Nanobody design against a DUF4019 protein

The target is the DUF4019 domain-containing protein of Trinickia symbiotica.

Target sequence: MRGITGISRVVGACMFAALSTIAHGAEAGASADELLGDATLLLQQIDAGQYATVWQETATFVRAKFTADGFANGLSQSRKAVGAVDHRGWASVTRLIFSHDKAIPDGLYANVDYATWLTDGRVVYEMVSFQLGSDGRWYFTGYAPRLNQGAAPQARVDQKSAQ

Starting nanobody, numbered sequentially along the chain: QVQLVESVGGLVQPGDSLRLSCAASGPTSIFLYMAWFRQVPGKEREFVSHISRDGSTYYADSVEGRFTISRDSAKRTVYLQMNTLAPEDTAAYYCAASRGFGPVMRRPEQYYSWGQGTLVTVSS

Backbone model:
């Protein structure tokens, strides 16, 4: 069940009501197409080593936990583990709501998970995570490449993103 | 290929302590996060704790104050000190590692190297 992983529809009621108009930017960060576009661009910036640009697009609470150099080094090491990318194929989007978490600010978050074909013929999986900002834009929060689809082997339970 | 090997778990009484360790071996030792998860048969794998490469830690609410994660980077080993164990802590405990980046590293799908698991039983 995607809801068990914290997948929820847009938390529109409180945020959109506070904005007073639905015709303006209030819906700008909510669509799956917009989020996929943002994730695609972000991954291109990571591929190109444009970490200063990524830094500018990173959520405030994440930037509070890193120096710019530490951020660039950590992200570079994570991306290097993937190797040379041939192309990225399909992606899936999961939305998450955090509330009263000790470390993560309240709000709407999203994961975009890619199947990525490498030049050496392997397929790997790259998860990019985002926080929806008060301005309606998605801000980067994390990058998690995996060599196998899914998490750990499940003992006797079908795999479902826990959230 | 990286291997993670957990220490042997055990059967303990409520209120006891137990320390688990997880040693990483193989061609790469550059993990940004190491974590412990646990699983009761028939349930989804549950986050317990993680430690980042720079030493920052985080704990699930159910274990905070009782469990402590620590790391010895020279030995490429992560530890889980489990105090004040209760029957609810009975589970298979899994060590995991990731080269993932970011503060939200609490989901099994964010980890790609896993140990085989070790059983901890707290009798009731």

All structures and outcomes here are computed predictions, and none has been tested in the laboratory.

Leu32→Arg/Arg106→Trp is a poorer predicted binder than the starting design, which stays the baseline. In the binder, Leu32 of CDR1 grazes a target helix at Gly74, Gln77 and Ser78, while Arg106 of CDR3 forms a salt bridge with target Asp101 and rests against Ile104. Tryptophan cannot supply that charge pairing, but the variant has no reliable pose, so either substitution could be responsible.

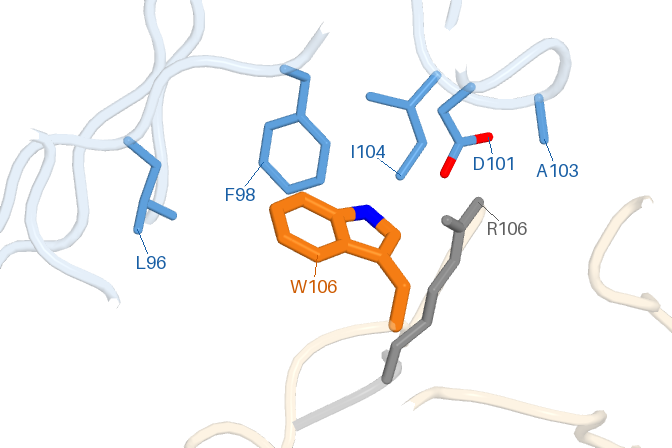
Arg106→Trp near target Asp101, Ala103 and Ile104, with the old side chain in gray, the new one in orange and target residues in blue. Only one of the repeated predictions is pictured each time, with dashes for its possible hydrogen bonds; a bond that most other predictions lack is treated as absent in the text.

Arg107→Ile/Tyr111→His, both in CDR3, is predicted to impair binding. In the baseline, Arg107 lies against target Leu96, and Tyr111 only brushes target Ala151. Both replacements are smaller, but the modelled complex is too uncertain to show what either does.

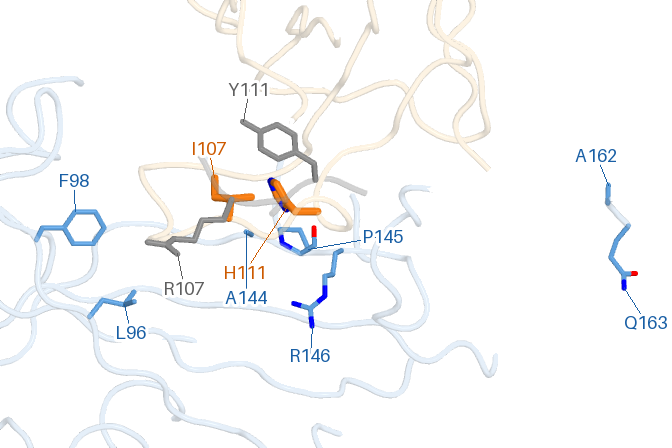
Arg107→Ile and Tyr111→His near target Leu96, Phe98, Ala144 and Arg146.

Phe101→Leu leaves predicted binding about the same and is not kept. This CDR3 residue occupies a hydrophobic pocket lined by target Phe66, Phe71, Gly74 and Leu75, and forms a backbone-to-backbone hydrogen bond with target Tyr143. Leucine preserves all of this, suggesting that the pocket does not require an aromatic ring. Elsewhere, binder Arg99 gains a hydrogen bond to the backbone of target Ala81, while binder Arg106 and Gln110 lose their packing on target Ile104 and Ala144, respectively.

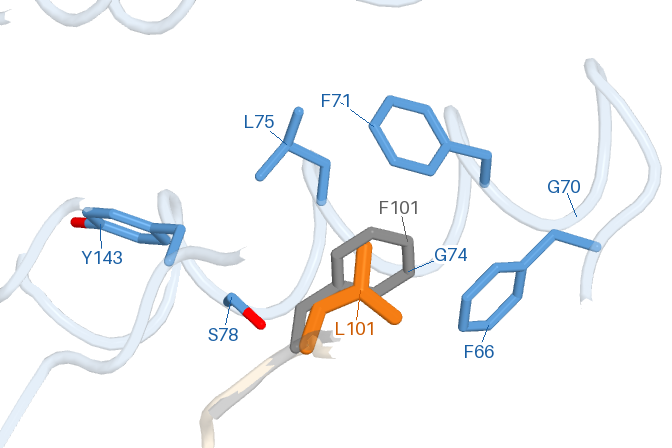
Phe101→Leu among target Phe66, Phe71, Gly74, Leu75 and Tyr143.

With Tyr112→Gln, predicted binding is weaker. The CDR3 tyrosine lies against target Arg146 and Leu147, at the end of a strand. Glutamine keeps the Arg146 contact and hydrogen bonds to the backbone of target Pro145, but loses Leu147, and the binder shifts. The new polar contact apparently does not make up for the ring's packing surface.

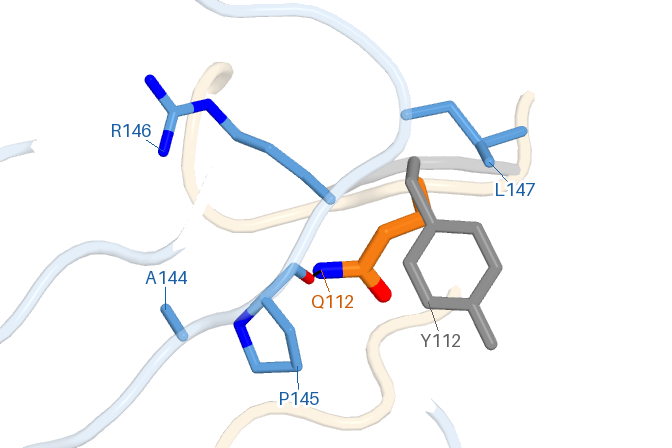
Tyr112→Gln beside target Pro145, Arg146 and Leu147.

Tyr111→Asp is predicted to be very harmful, and the binder no longer has a dependable pose. The tyrosine hardly meets the target, so its contacts do not explain a loss this large. One possibility is that it supports the shape of CDR3.

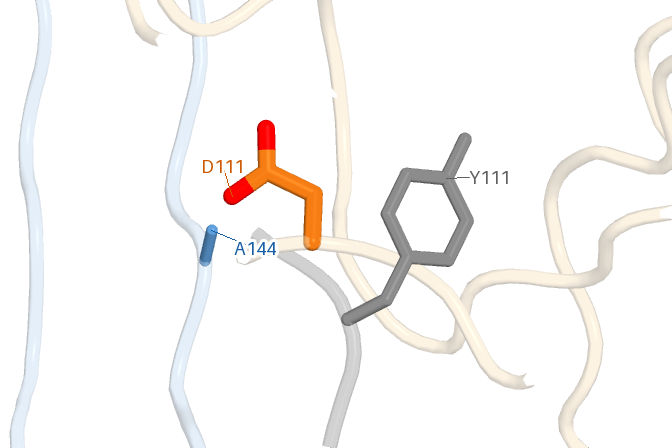
Tyr111→Asp near target Ala144.

Arg107→Phe/Tyr112→Trp is a much better predicted binder and becomes the baseline. Binder position 107 exchanges its contact with target Leu96 for packing against Phe98 and Ile104, placing an uncharged ring on a hydrophobic patch. Trp112 retains target Arg146 and Leu147, and its broader ring also covers Pro145. Nearby, binder Val104 picks up target Ala103, while binder Arg106 leaves target Ile104. Both substitutions plausibly add nonpolar packing, but this variant cannot divide the credit.

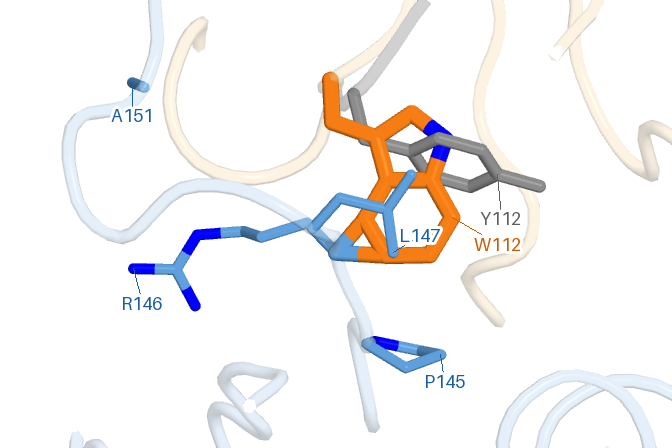
Tyr112→Trp beside target Pro145, Arg146, Leu147 and Ala151.

Gly100→Lys/Phe107→His makes predicted binding far weaker, with no trustworthy pose. Binder Gly100, in CDR3, sits close to target Ser78, Tyr143, Ala144 and Pro145, where a long lysine may not fit. Histidine puts a more polar ring where the binder met target Phe98 and Ile104. Either could account for the loss.

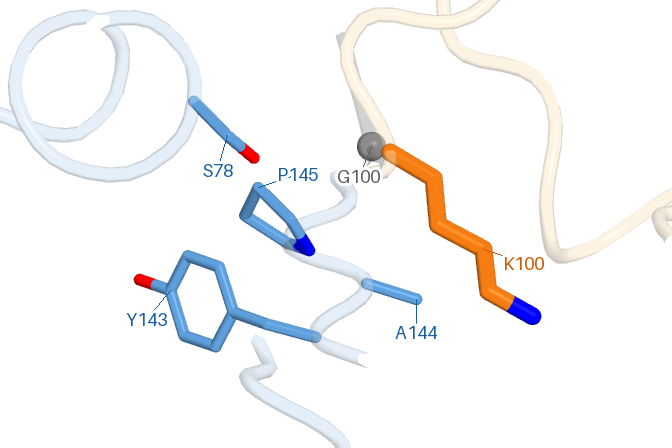
Gly100→Lys near target Ser78, Tyr143, Ala144 and Pro145.

Leu32→Glu/Tyr58→Phe is predicted to be harmful. Binder Leu32 now rests on target Gly74, whereas glutamate only skims Gln77 and Ser78. In CDR2, Tyr58 lies against the target loop at Lys102 and Ala103, and without its hydroxyl the ring makes only glancing contact with Ala103. The salt bridge from binder framework residue Glu64 to target Lys102 also disappears. Contacts loosen at both sites, so neither substitution can be singled out.

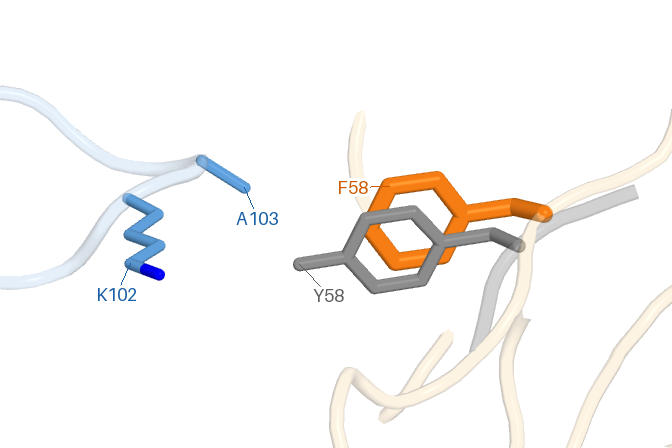
Tyr58→Phe beside target Lys102 and Ala103.

Gly102→Arg/Glu109→Ser, both in CDR3, is a far poorer predicted binder, and its placement on the target is uncertain. Binder Gly102 passes close to target Phe66, Thr141 and Gly142, probably leaving little room for arginine. Binder Glu109 packs against target Met127 and Ala151 and uses its backbone to hydrogen bond with Arg146. Serine could keep that bond but offers less packing surface. The two effects cannot be separated.

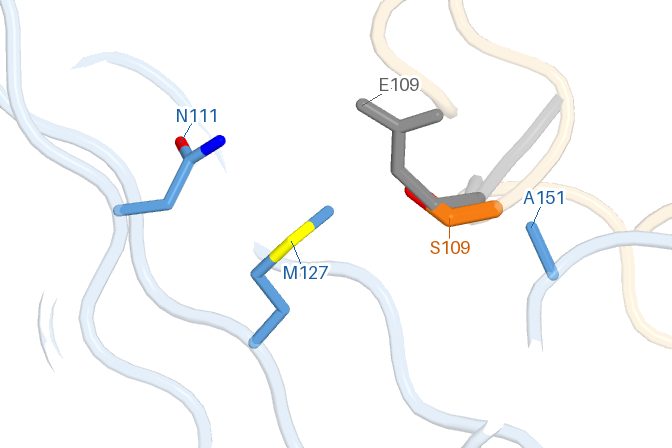
Glu109→Ser near target Asn111, Met127 and Ala151, with the variant laid onto the baseline pose.

Trp112→Phe is predicted to impair binding severely. The smaller ring still touches target Arg146 and Leu147 but no longer covers Pro145. The binder shifts, gaining some packing elsewhere but losing contacts that include its Glu64 salt bridge to target Lys102 and its Pro103 contact with target Phe61. This single substitution shows that the tryptophan matters in the model, probably because its broad face spans the whole patch.

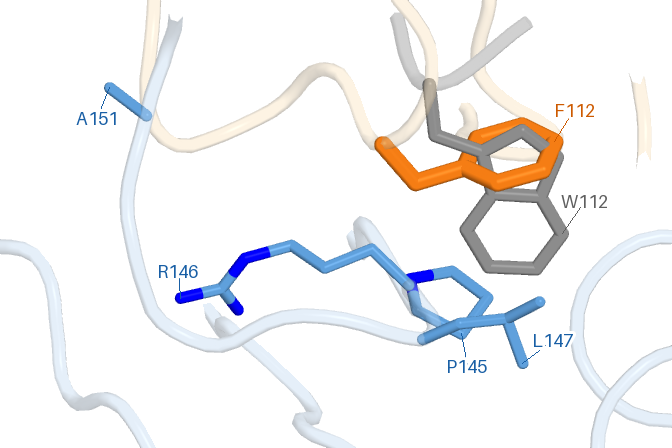
Trp112→Phe beside target Pro145, Arg146 and Leu147.

For Pro103→Ala/Tyr111→Trp, predicted binding is weaker. Binder Pro103, in CDR3, nestles against target Phe61, Val62 and Lys65. Alanine keeps Phe61 and Val62 and adds a backbone-to-backbone hydrogen bond with target Thr141, but gives up Lys65 and the rigidity of proline. Binder Trp111 just reaches target Arg146, where the tyrosine had no consistent contact. The cost could come from either position.

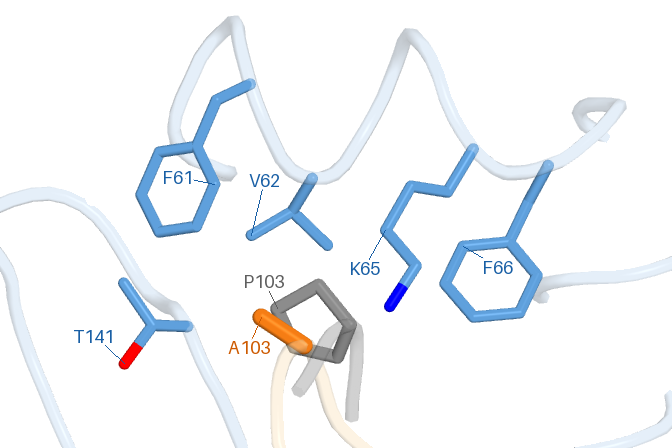
Pro103→Ala near target Phe61, Val62, Lys65 and Thr141.

Leu32→Ile/Phe101→Tyr is a poorer predicted binder, with a shifted pose. Binder position 32 moves from target Gly74 to Ser78. Binder Tyr101 keeps the backbone bond to target Tyr143 and adds a hydrogen bond to the backbone of Gly70, but loses contact with Leu75. A hydroxyl may sit awkwardly in this hydrophobic pocket, although the isoleucine could also contribute.

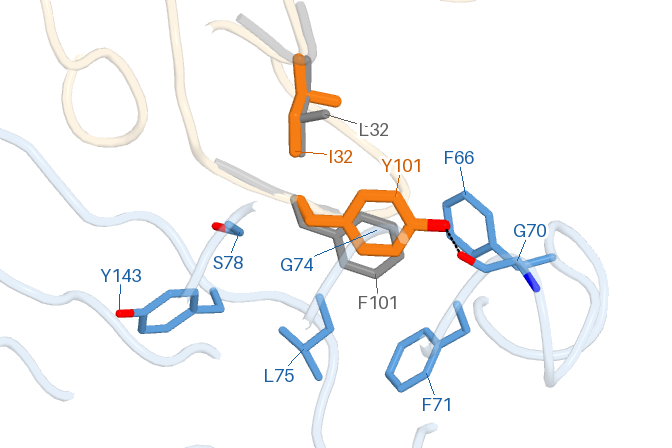
Phe101→Tyr and Leu32→Ile near target Gly70, Phe71, Gly74, Leu75 and Ser78.

Gly100→Asn is predicted to be strongly harmful. The added side chain presses against target Ala144 and the binder moves, so that its Arg45, Tyr58 and Glu64 lose their respective contacts with target Ala152, Ala103 and Lys102. Together with the earlier lysine variant, this suggests that the loop needs the small size or backbone flexibility of glycine here.

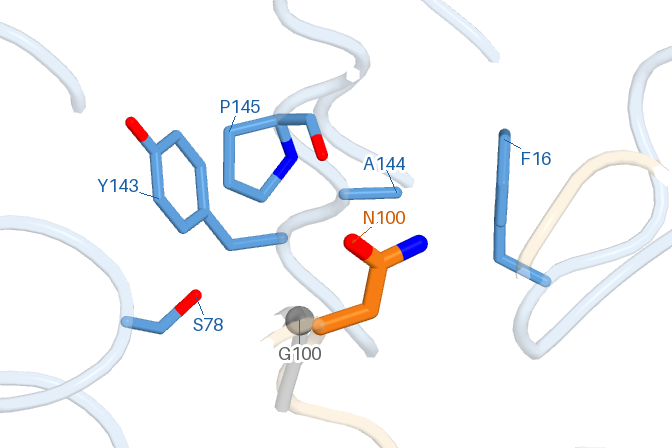
Gly100→Asn near target Ser78, Tyr143, Ala144 and Pro145.

Arg99→Ala/Val104→Leu, both in CDR3, is predicted to improve binding and is adopted as the baseline. Binder position 99 hydrogen bonds to target Ser78 through its backbone, so alanine keeps that bond. It gives up packing on target Ala81, which binder Ile30 now touches. The longer Leu104 reaches target Phe98, whereas valine met Ala103 and Ile104, and binder Pro103 trades target Lys65 for Thr141. Fuller hydrophobic packing around Phe98 is a plausible reason for the gain, but neither substitution is tested alone.

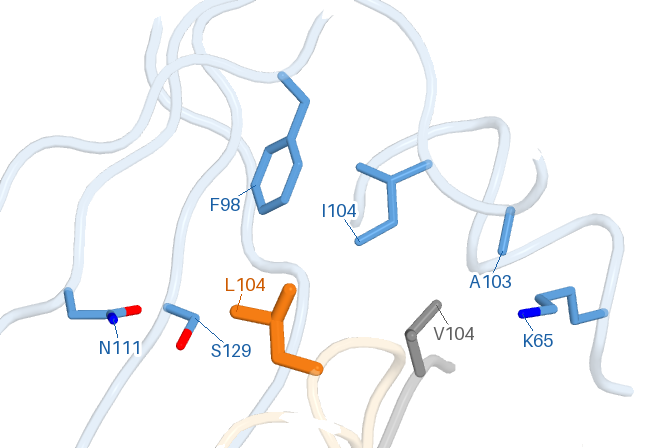
Val104→Leu near target Phe98, Ala103 and Ile104.

Tyr111→Gln makes predicted binding much weaker. Where tyrosine only grazed target Arg146, glutamine hydrogen bonds to Asp113 and Arg146 and packs against Met127, Ala144 and Arg146. These contacts come with a changed pose, in which binder Leu32, Tyr58 and Pro103 lose target Gly74, Ala103 and Thr141, respectively. As with aspartate, the tyrosine may be needed to hold CDR3 in shape, and new local contacts do not compensate for replacing it.

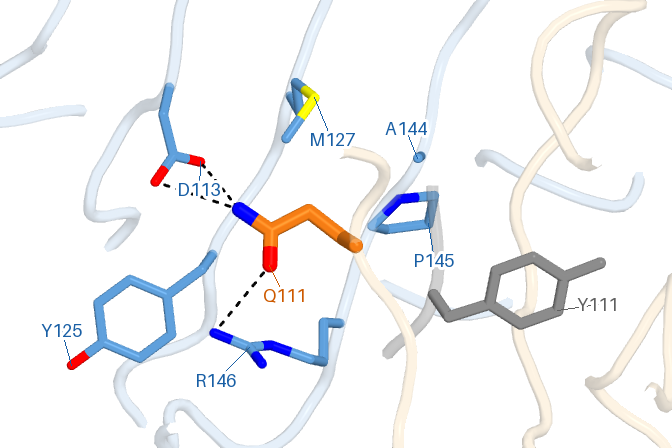
Tyr111→Gln near target Asp113, Met127, Ala144 and Arg146, with the baseline binder laid onto the new pose.

Leu104→Phe/Arg106→Tyr is predicted to impair binding. Binder Phe104 leaves target Phe98 for Ile104, Tyr109 and Thr141. Binder Tyr106 touches target Ala103 and reduces the salt bridge with Asp101 to a hydrogen bond. The pose shifts, and binder Glu109 loses target Met127. Extra bulk, lost charge pairing or both may be responsible.

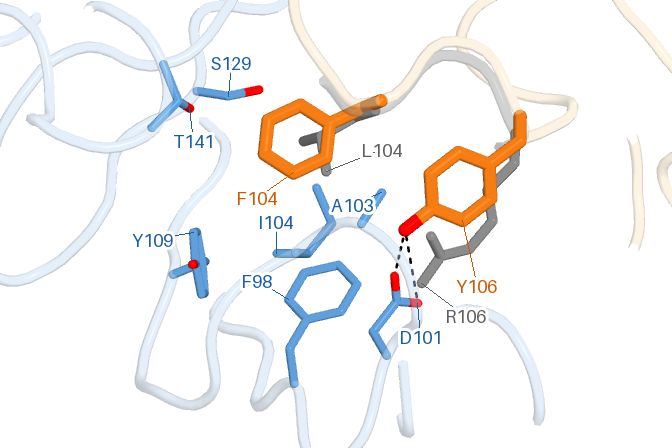
Leu104→Phe and Arg106→Tyr near target Phe98, Asp101, Ile104, Tyr109 and Thr141.

Phe101→Leu, applied to the current baseline, is predicted to be helpful and is carried forward. In this background the phenylalanine touches target Phe66, Phe71 and Gly74 but no longer Leu75. Leucine restores that contact and keeps the others, along with the backbone bond to target Tyr143. The same substitution made little difference earlier, so its value seems to depend on how the surrounding loop seats it in the pocket.

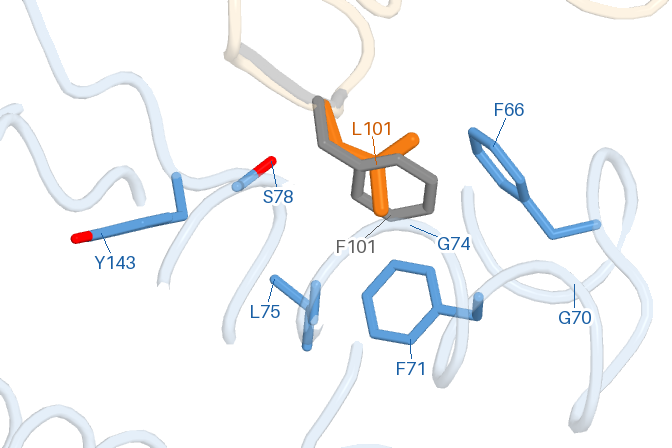
Phe101→Leu among target Phe66, Phe71, Gly74, Leu75 and Tyr143.

Leu32→Asn is predicted to be harmless but brings no clear gain, and the baseline keeps leucine. Asparagine replaces packing against target Gly74 with hydrogen bonds to the Gly74 backbone and to Ser78. Polar and nonpolar contacts appear to be an even trade at this spot on the helix.

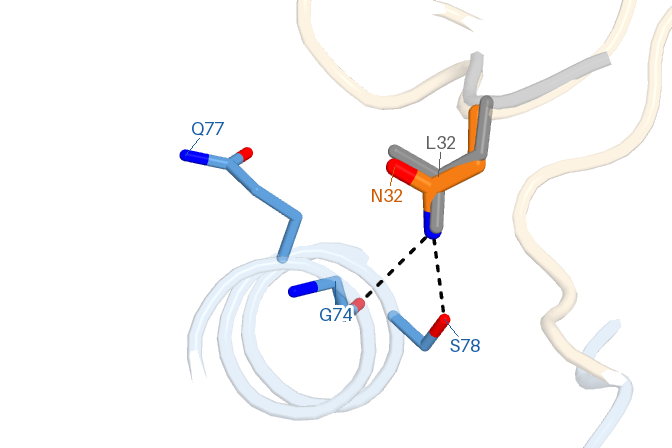
Leu32→Asn beside target Gly74, Gln77 and Ser78.

The best design carries Arg99→Ala/Phe101→Leu/Val104→Leu/Arg107→Phe/Tyr112→Trp, all in CDR3. It is a far better predicted binder than the starting nanobody, and its interface is modelled with confidence.

Final sequence: QVQLVESVGGLVQPGDSLRLSCAASGPTSIFLYMAWFRQVPGKEREFVSHISRDGSTYYADSVEGRFTISRDSAKRTVYLQMNTLAPEDTAAYYCAASAGLGPLMRFPEQYWSWGQGTLVTVSS

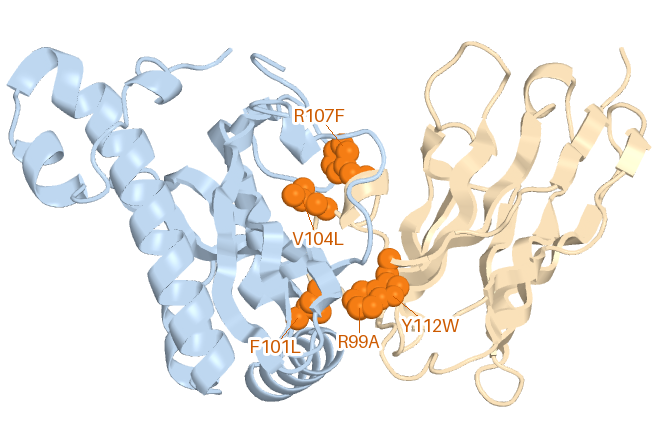
The final complex, with the target in pale blue, the binder in pale orange and the side chains that differ from the start as orange spheres.

Against this target, the predictions favor a CDR3 that covers several hydrophobic patches. Binder position 101 suits a nonpolar side chain, leucine in the final context, in the pocket of target Phe66, Phe71, Gly74 and Leu75. Position 112 favors the broad ring of tryptophan across target Pro145, Arg146 and Leu147. Binder Leu104 and Phe107 share target Phe98, although each arrived with another substitution, and binder Pro103 rests on target Phe61, Val62 and Thr141.

Polar contacts complete the modelled interface. Binder Arg106 pairs with target Asp101, and binder Asp61 and Glu64 pair with target Lys102, which binder Tyr58 also lies against. The backbones of binder residues 99, 101 and 109 hydrogen bond to target Ser78, Tyr143 and Arg146, respectively. Binder position 32 accepts either leucine or asparagine.

The predictions argue against adding a side chain at binder Gly100, shrinking Trp112, or replacing Tyr111, despite its slight contact with the target. With less certainty, since the evidence comes from paired substitutions, they also discourage bulk at binder Gly102 and removal of the charge at Arg106. They do not favor a new hydrogen bond that comes at the cost of displacing the binder from its established packing.